Changing a nanobody against a DUF3088 domain-containing protein

The binder covers a surface of a DUF3088 domain-containing protein made mainly of two helical stretches and a loop. The binder is a nanobody, and each variant is built on the best design so far, called the template. All structures and binding outcomes here come from computation, not experiment.

Target sequence: MLFLLPPGFVDQGRREFCPECAEIWGFLHYFPAIKESLDIRYEALAHPRAGLVSLLGEGKWNCPTLVLSEGAPADEAAIKTANGRRYLGSARDIARYFASLYGTPFPRGS

Starting binder: EVQLVESGGGLVQAGGSLRLSCVASGISLEYRLLAWYRQPPGNERDWVATIFLTHPRYADSVKGRFTVSRDNAKNTLYLQMNSLEPEDTATYYCWDNKKDIWGQGTLVTVSS

Here is the predicted structure of the unmutated complex.
């Protein structure tokens, strides 16, 4: 399950976007079949982020975050655990995992 | 309702071959990350193979012996198992990443 912020939001009166979420959307634009394969959810800017809290427990969870399915391979060193759930909490770690899993190119500098 | 149903398991001699099928209903398998897992008696579930579009991946223990494939027209995932060894004895499961669902499993027994 892939959690993102919406493509635009307001923070303290300014229109903003999440740069890491935009990086993931750029990746999904390159590989639209992967987008089709994913359950993509949006969180609000503010904490608590209810979708992530329901899976990972209490905390200030980042977006983008990929919460792995129970059956997903767990052989990447960057995989973290919270509330018995495995997750990846950055755009770079997510893109590396997708490269390993889907056979896409690795992100440059990884 | 989404269901995955495995079939094709059975008893086979070492060195033999078997083809497992996983038929999906309620979803199309196209554009899905799909996998085969196996659970040896008294052990945890082990990853066997993954397929996405035309990209298969295999566990080291099955490389060169097992082939994962799909037939989108039949909405079916396959596992072709060749050169079977007693260590391949397990219940085999198919899995869909998007829904995080498993089939009921099909038992493969490899005798020496």
């Amino acid at each position: 399950m892939l959690f993102l912020l919406p493509p635009g939001f307001v923070d303290q009166g300014r229109r903003e976007f999440c740069p890491e979420c935009a990086e993931i959307w750029g990746f999904l634009h390159y590989f639209p079949a992967i987008k089709e394969s994913l359950d993509i959810r949006y969180e609000a800017l503010a904490h608590p982020r209810a979708g992530l809290v329901s899976l990972l427990g209490e905390g200030k969870w980042n977006c983008p975050t990929l919460v792995l399915s129970e059956g997903a391979p767990a052989d990447e060193a960057a995989i973290k655990t919270a509330n018995g759930r495995r997750y990846l909490g950055s755009a770079r770690d997510i893109a590396r995992y997708f490269a390993s899993l889907y056979g896409t190119p690795f992100p440059r500098g990884s | 309702e989404v269901q995955l149903v495995e079939s094709g398991g059975g008893l086979v001699q070492a060195g033999g071959s078997l083809r497992l099928s996983c038929v999906a209903s309620g979803i199309s398998l196209e554009y899905r990350l799909l996998a085969w897992y196996r659970q040896p008696p008294g052990n945890e579930r082990d990853w066997v193979a993954t397929i996405f579009l035309t990209h298969p991946r295999y566990a080291d223990s099955v490389k060169g012996r097992f082939t994962v494939s799909r037939d989108n027209a039949k909405n079916t995932l396959y596992l072709q198992m060749n050169s079977l060894e007693p260590e391949d004895t397990a219940t085999y499961y198919c899995w869909d990443n998007k829904k995080d669902i498993w089939g009921q499993g099909t038992l493969v027994t490899v005798s020496s």

Numbering is sequential along each chain. At the start, the binder's CDR1 and CDR2 loops face the target helices around Ala33 and Tyr102. CDR3 reaches target Glu36 to Leu38 and, with some framework residues, the target loop beginning at Ser69.

The predicted affinity of the variant with L33M and D100N falls sharply. In the template, binder Leu33 rests against target Leu101 and Tyr102, while binder Asp100 hydrogen-bonds to the backbone of target Glu70, close to its negative charge. Asparagine would remove that repulsion, yet the variant has no reliable placement on the target, and the effects of the two changes cannot be separated.

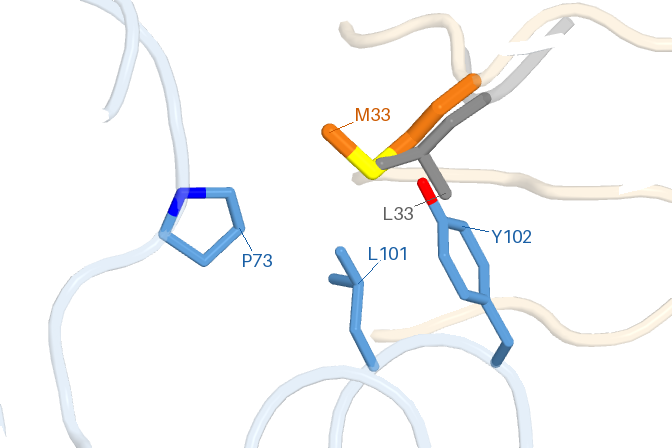
L33M near target Pro73, Leu101 and Tyr102, with the old side chain gray, the new one orange and target residues blue. These views use one predicted model apiece and draw its polar contacts as dashes; some don't hold up in repeat predictions, and the text doesn't count them.

With F52W, the target is expected to be held more tightly. Phe52 in CDR2 lies against target Ala33, Ile34 and Tyr102. Tryptophan keeps these contacts and adds Ser37, so its larger ring probably covers this mostly hydrophobic patch more fully. This variant becomes the template.

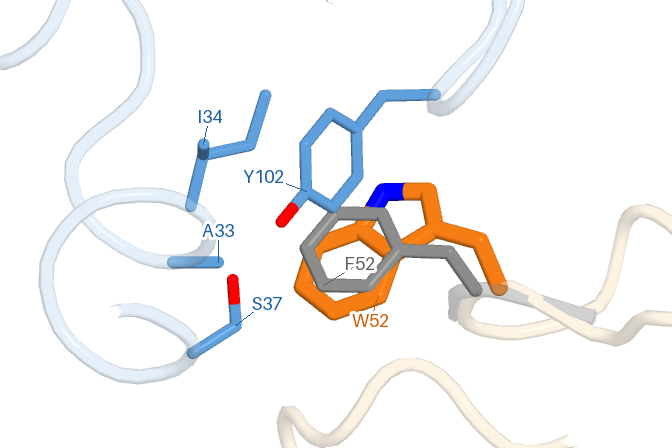
F52W beside target Ala33, Ile34, Ser37 and Tyr102.

With R32Y and W95Y, the modelled grip is far looser. Arg32 in CDR1 only grazes target Ser37, whereas Trp95 in CDR3 covers target Ser69, Gly71 and Ala72. The variant finds no dependable binding position, and either tyrosine could be responsible. Neither is kept.

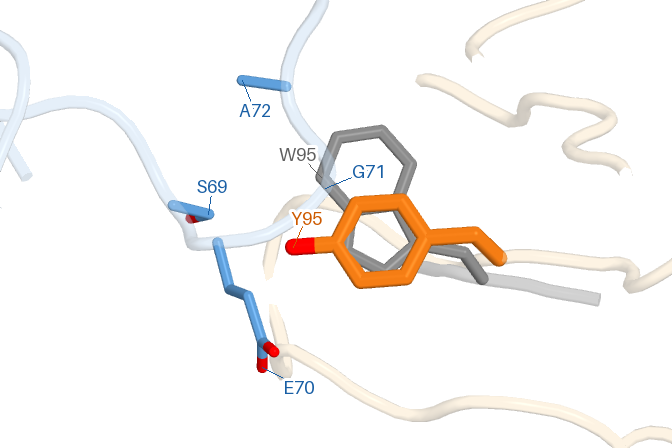
W95Y beside target Ser69 to Ala72.

Following W95F, the binder is predicted to bind more tightly. The smaller ring still meets target Ser69 and Gly71 but leaves Ala72, and binder Asn97 loses a backbone hydrogen bond to Ser69. These losses do not explain the gain, although phenylalanine may sit more comfortably against the loop. W95F joins the template.

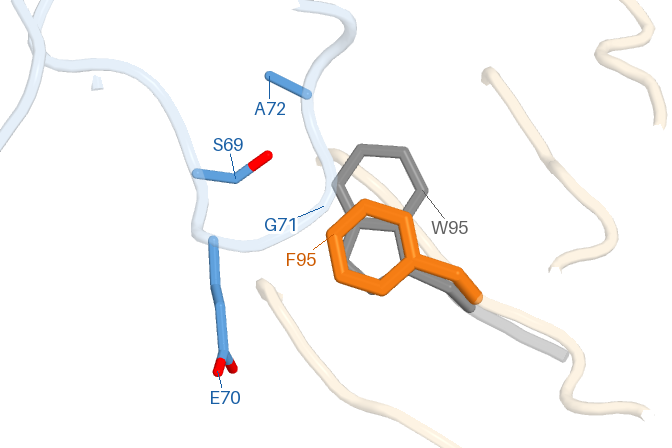
W95F beside target Ser69 to Ala72.

The F95V variant's computed affinity drops steeply. Its position on the target becomes uncertain, perhaps because a short, branched valine cannot replace the flat ring lying on target Ser69 and Gly71. Phe95 stays.

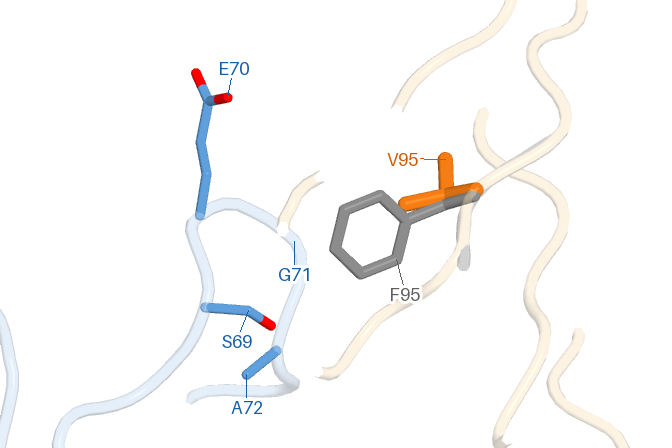
F95V laid onto the earlier design's pose, near target Ser69 to Ala72.

Should N97L be adopted, the target is predicted to be held much more weakly. Asn97 in CDR3 hydrogen-bonds to target Ser69, while nonpolar leucine touches Ala72 instead. Binder Arg57 and Asp100 also lose their hydrogen bonds to the backbone of target Ser100 and Glu70, respectively. Added contacts from binder Trp47 and His55 apparently fail to compensate, and the template stands.

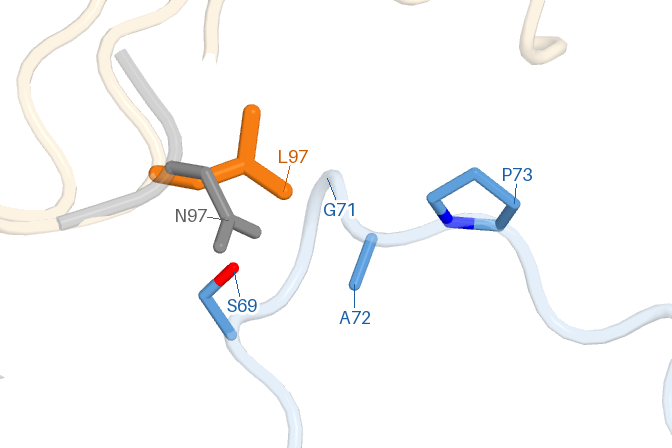
N97L near target Ser69, Gly71, Ala72 and Pro73.

Combining N97I and D100K makes the predicted grip far looser, with no trustworthy bound arrangement. Lysine might seem a natural partner for target Glu70, but it replaces an aspartate bonded to that residue's backbone, and isoleucine has no polar group to offer target Ser69. Either loss could matter, and both changes are dropped.

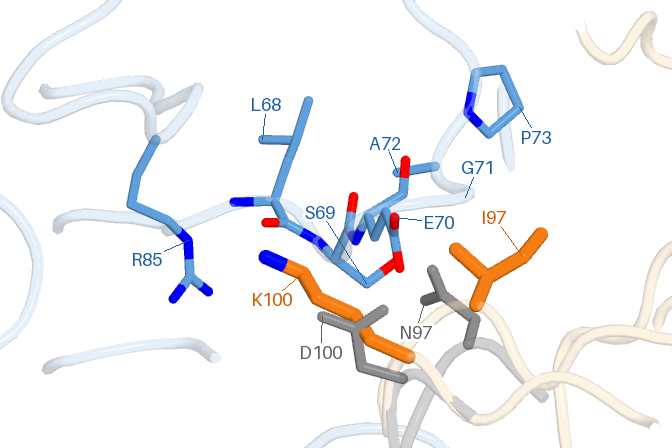
N97I and D100K laid onto the earlier design's pose, near target Ser69, Glu70 and Arg85.

After N97F, the binder is expected to bind far less tightly. No clear binding position emerges. The ring cannot reproduce asparagine's hydrogen bond to target Ser69 and may also crowd the loop, so Asn97 remains.

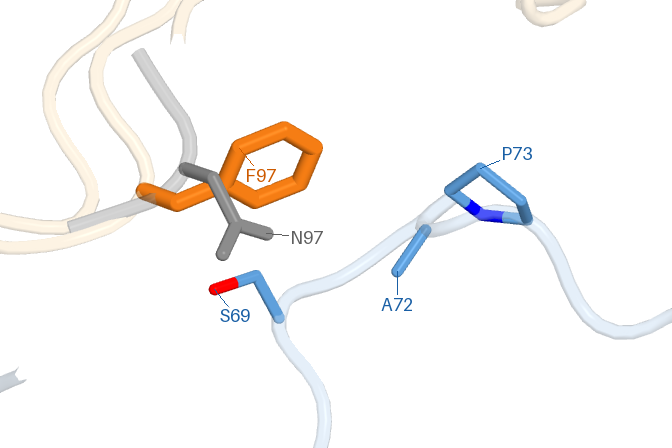
N97F near target Ser69, Ala72 and Pro73.

The L33N variant's modelled affinity is greatly reduced. Leu33 in CDR1 meets the hydrophobic side chains of target Leu101 and Tyr102. Asparagine is similar in size but polar, and the cost of burying its amide may be why the binder cannot be placed reliably. The template keeps leucine.

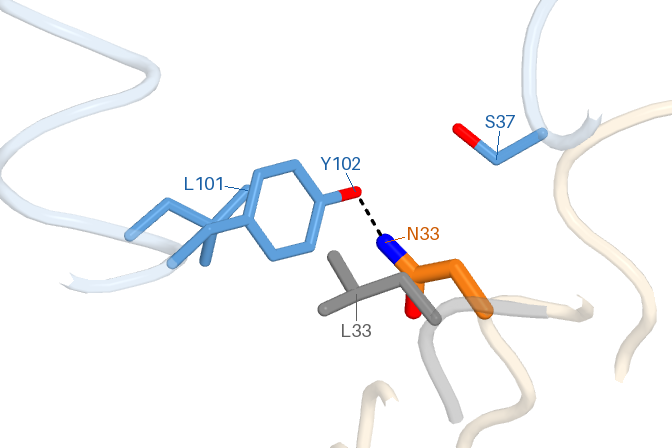
L33N near target Ser37, Leu101 and Tyr102.

With K98F, the computed hold on the target is much weaker. Lys98 in CDR3 runs along target Ser37 and Leu38 and hydrogen-bonds to the backbone of Glu36. A phenyl ring offers hydrophobic surface but no donor, which may account for the variant's uncertain placement. The change is discarded.

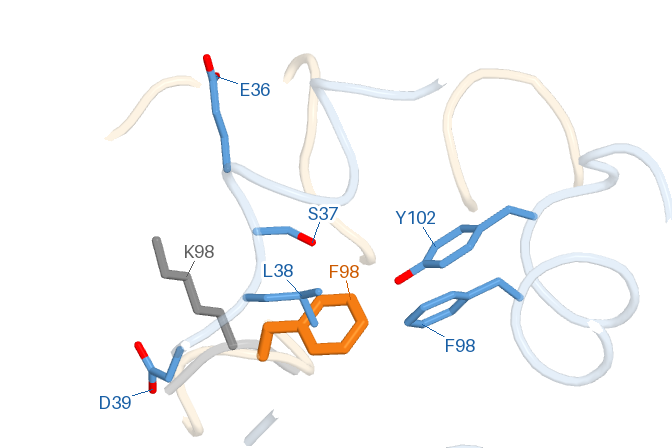
K98F near target Glu36 to Asp39, Phe98 and Tyr102.

The R32K variant's predicted grip is far looser than before. Binder Arg32 has no lasting target contact in this template, and lysine preserves the charge, yet no settled complex results. The contacts do not explain this, though arginine might help shape CDR1. It is retained.

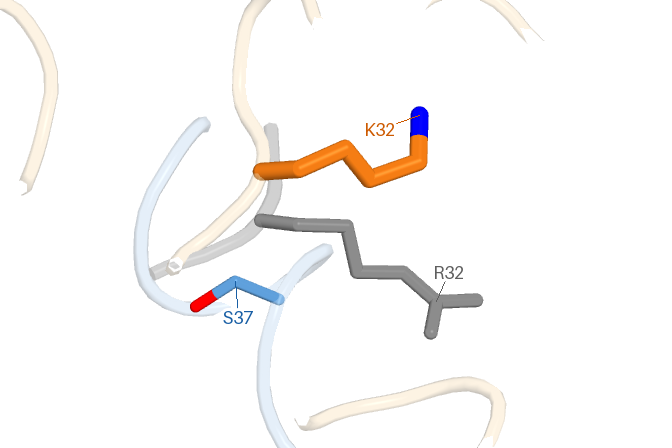
R32K near target Ser37.

Following K98S, binding is expected to be much less tight. Serine can donate a hydrogen bond, but is probably too short to reach the backbone of target Glu36 or cover Ser37 and Leu38. The bound position is unresolved, and the template keeps Lys98.

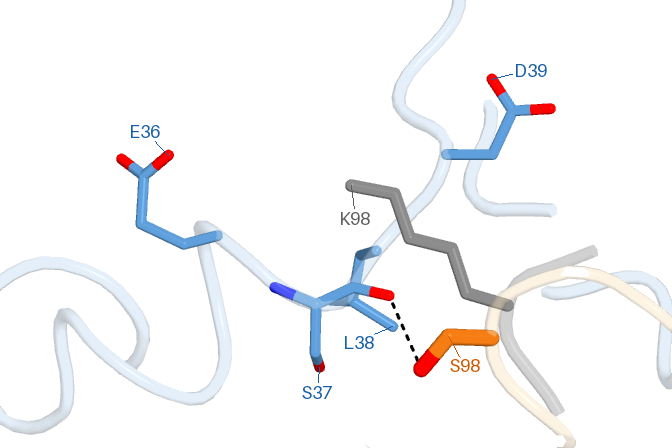
K98S near target Glu36 to Asp39.

With T50Y and R57Q, both in CDR2, predicted affinity increases. Thr50 makes no consistent contact, whereas tyrosine lies against target Pro73 and Leu101 and hydrogen-bonds to the backbone of Ser100 and Leu101. Gln57 gives up arginine's bond to target Ser100 and only brushes that helix, while binder Leu33 gains contact with Pro73. The tyrosine's reach is a plausible reason, but neither change is tested alone. Both enter the template.

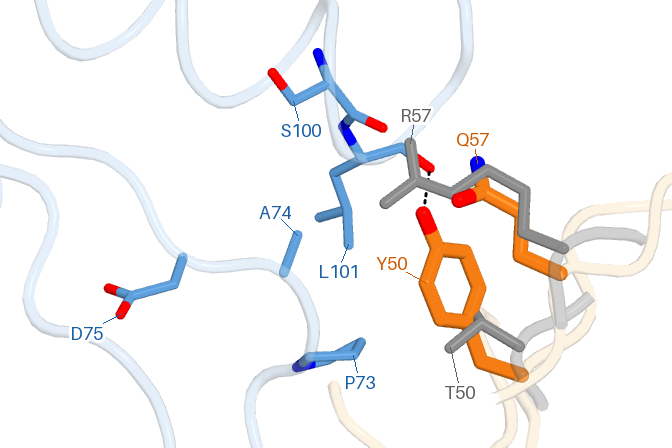
T50Y and R57Q near target Pro73, Ser100 and Leu101.

Should L33I be adopted, the target is expected to be held far more weakly. Binder Leu33 now touches target Pro73, Leu101 and Tyr102. Isoleucine is also hydrophobic but branches nearer the backbone, and the lack of a reliable complex suggests that shape matters here. Leucine stays.

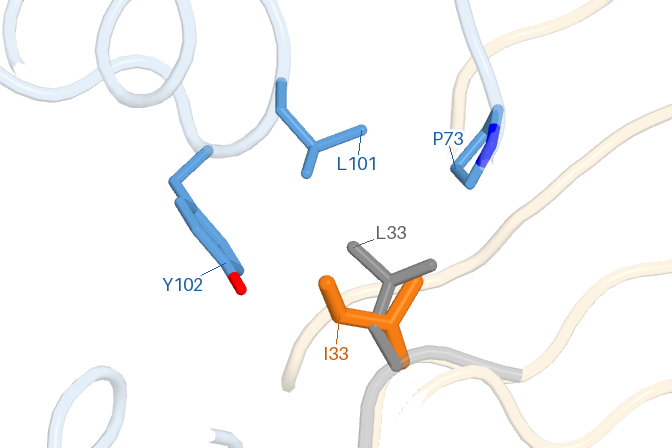
L33I near target Pro73, Leu101 and Tyr102.

With L33G and D100S, the computed grip is much looser. Glycine removes the side chain facing target Leu101 and Tyr102, and serine shortens and neutralizes the one beside target Glu70. The binder has no convincing placement, and each change's share is unknown. Neither is carried forward.

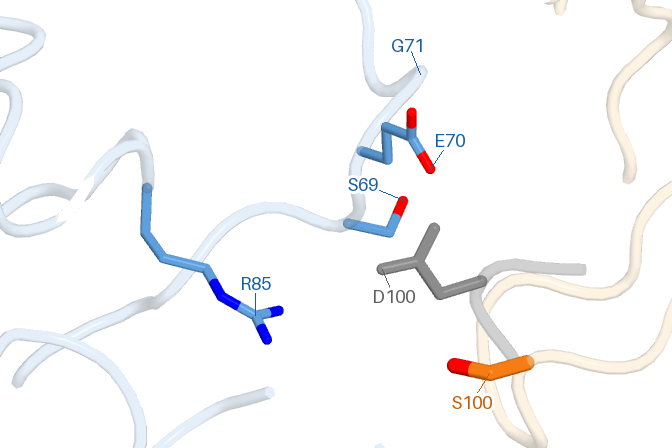
D100S near target Ser69, Glu70, Gly71 and Arg85.

Following N97T, the binder is predicted to bind far less tightly. Although polar, threonine only skims target Ser69, without asparagine's hydrogen bond. Binder Tyr50 and Asp100 lose their bonds to target Ser100 and Glu70, respectively, and binder Leu33 leaves Pro73. Asn97 may therefore help seat the wider interface, and the template retains it.

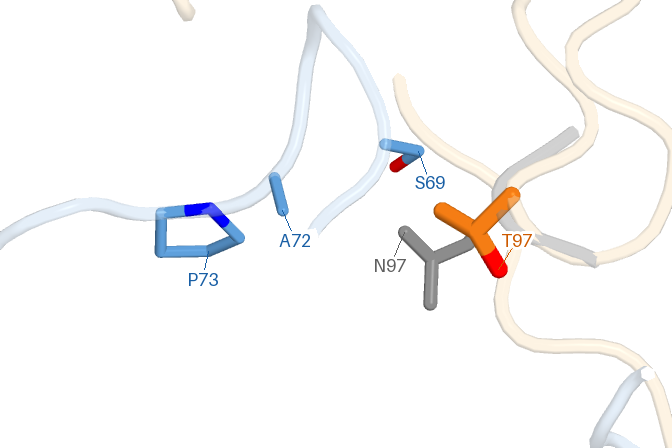
N97T near target Ser69, Ala72 and Pro73.

The modelled affinity of the variant with N97T and D100Y decreases greatly. Tyrosine removes the like charge beside target Glu70, but the side chains bonding with the target loop at both positions are replaced, and no dependable complex appears. Since N97T fares badly alone, this says little about D100Y. The template is unchanged.

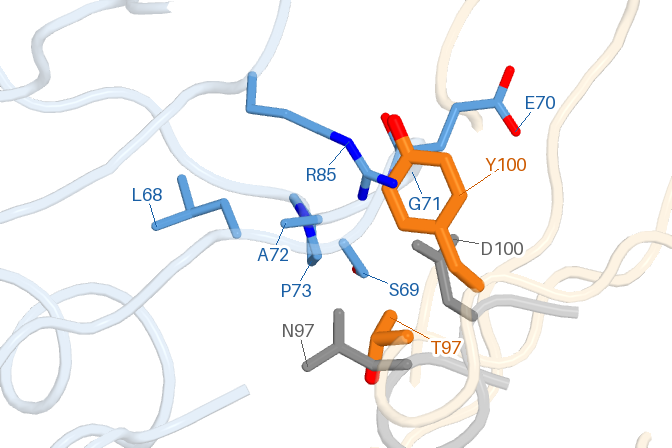
N97T and D100Y laid onto the earlier design's pose, near target Ser69, Glu70 and Arg85.

The best design carries T50Y, F52W, R57Q and W95F. It is predicted to bind far more tightly than the starting binder, with moderate confidence in the modelled interface.

Final binder: EVQLVESGGGLVQAGGSLRLSCVASGISLEYRLLAWYRQPPGNERDWVAYIWLTHPQYADSVKGRFTVSRDNAKNTLYLQMNSLEPEDTATYYCFDNKKDIWGQGTLVTVSS

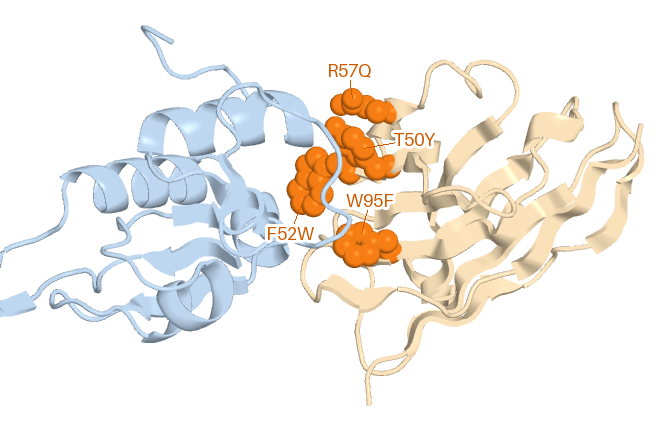
The final complex, with the target pale blue, the binder pale orange and side chains that differ from the start as orange spheres.

Against this target, the predictions favor aromatic side chains sized to each patch. These are Trp52 over target Ala33, Ile34 and Tyr102, Phe95 against target Ser69 and Gly71, and Tyr50, introduced together with Gln57, reaching the backbone of target Ser100 and Leu101.

They also favor keeping binder Leu33 for its hydrophobic shape, Asn97 for its hydrogen bond to target Ser69, and Lys98 as a long donor to the backbone of target Glu36. Binder Arg32 is worth keeping despite its lack of steady contact. Asp100 is less certain, since it is only ever changed alongside another residue.

The changes to avoid, by these predictions, are hydrophobic replacements for Asn97, phenylalanine or serine for Lys98, and valine for Phe95. Even mild-looking changes such as L33I, R32K and N97T carry large predicted costs.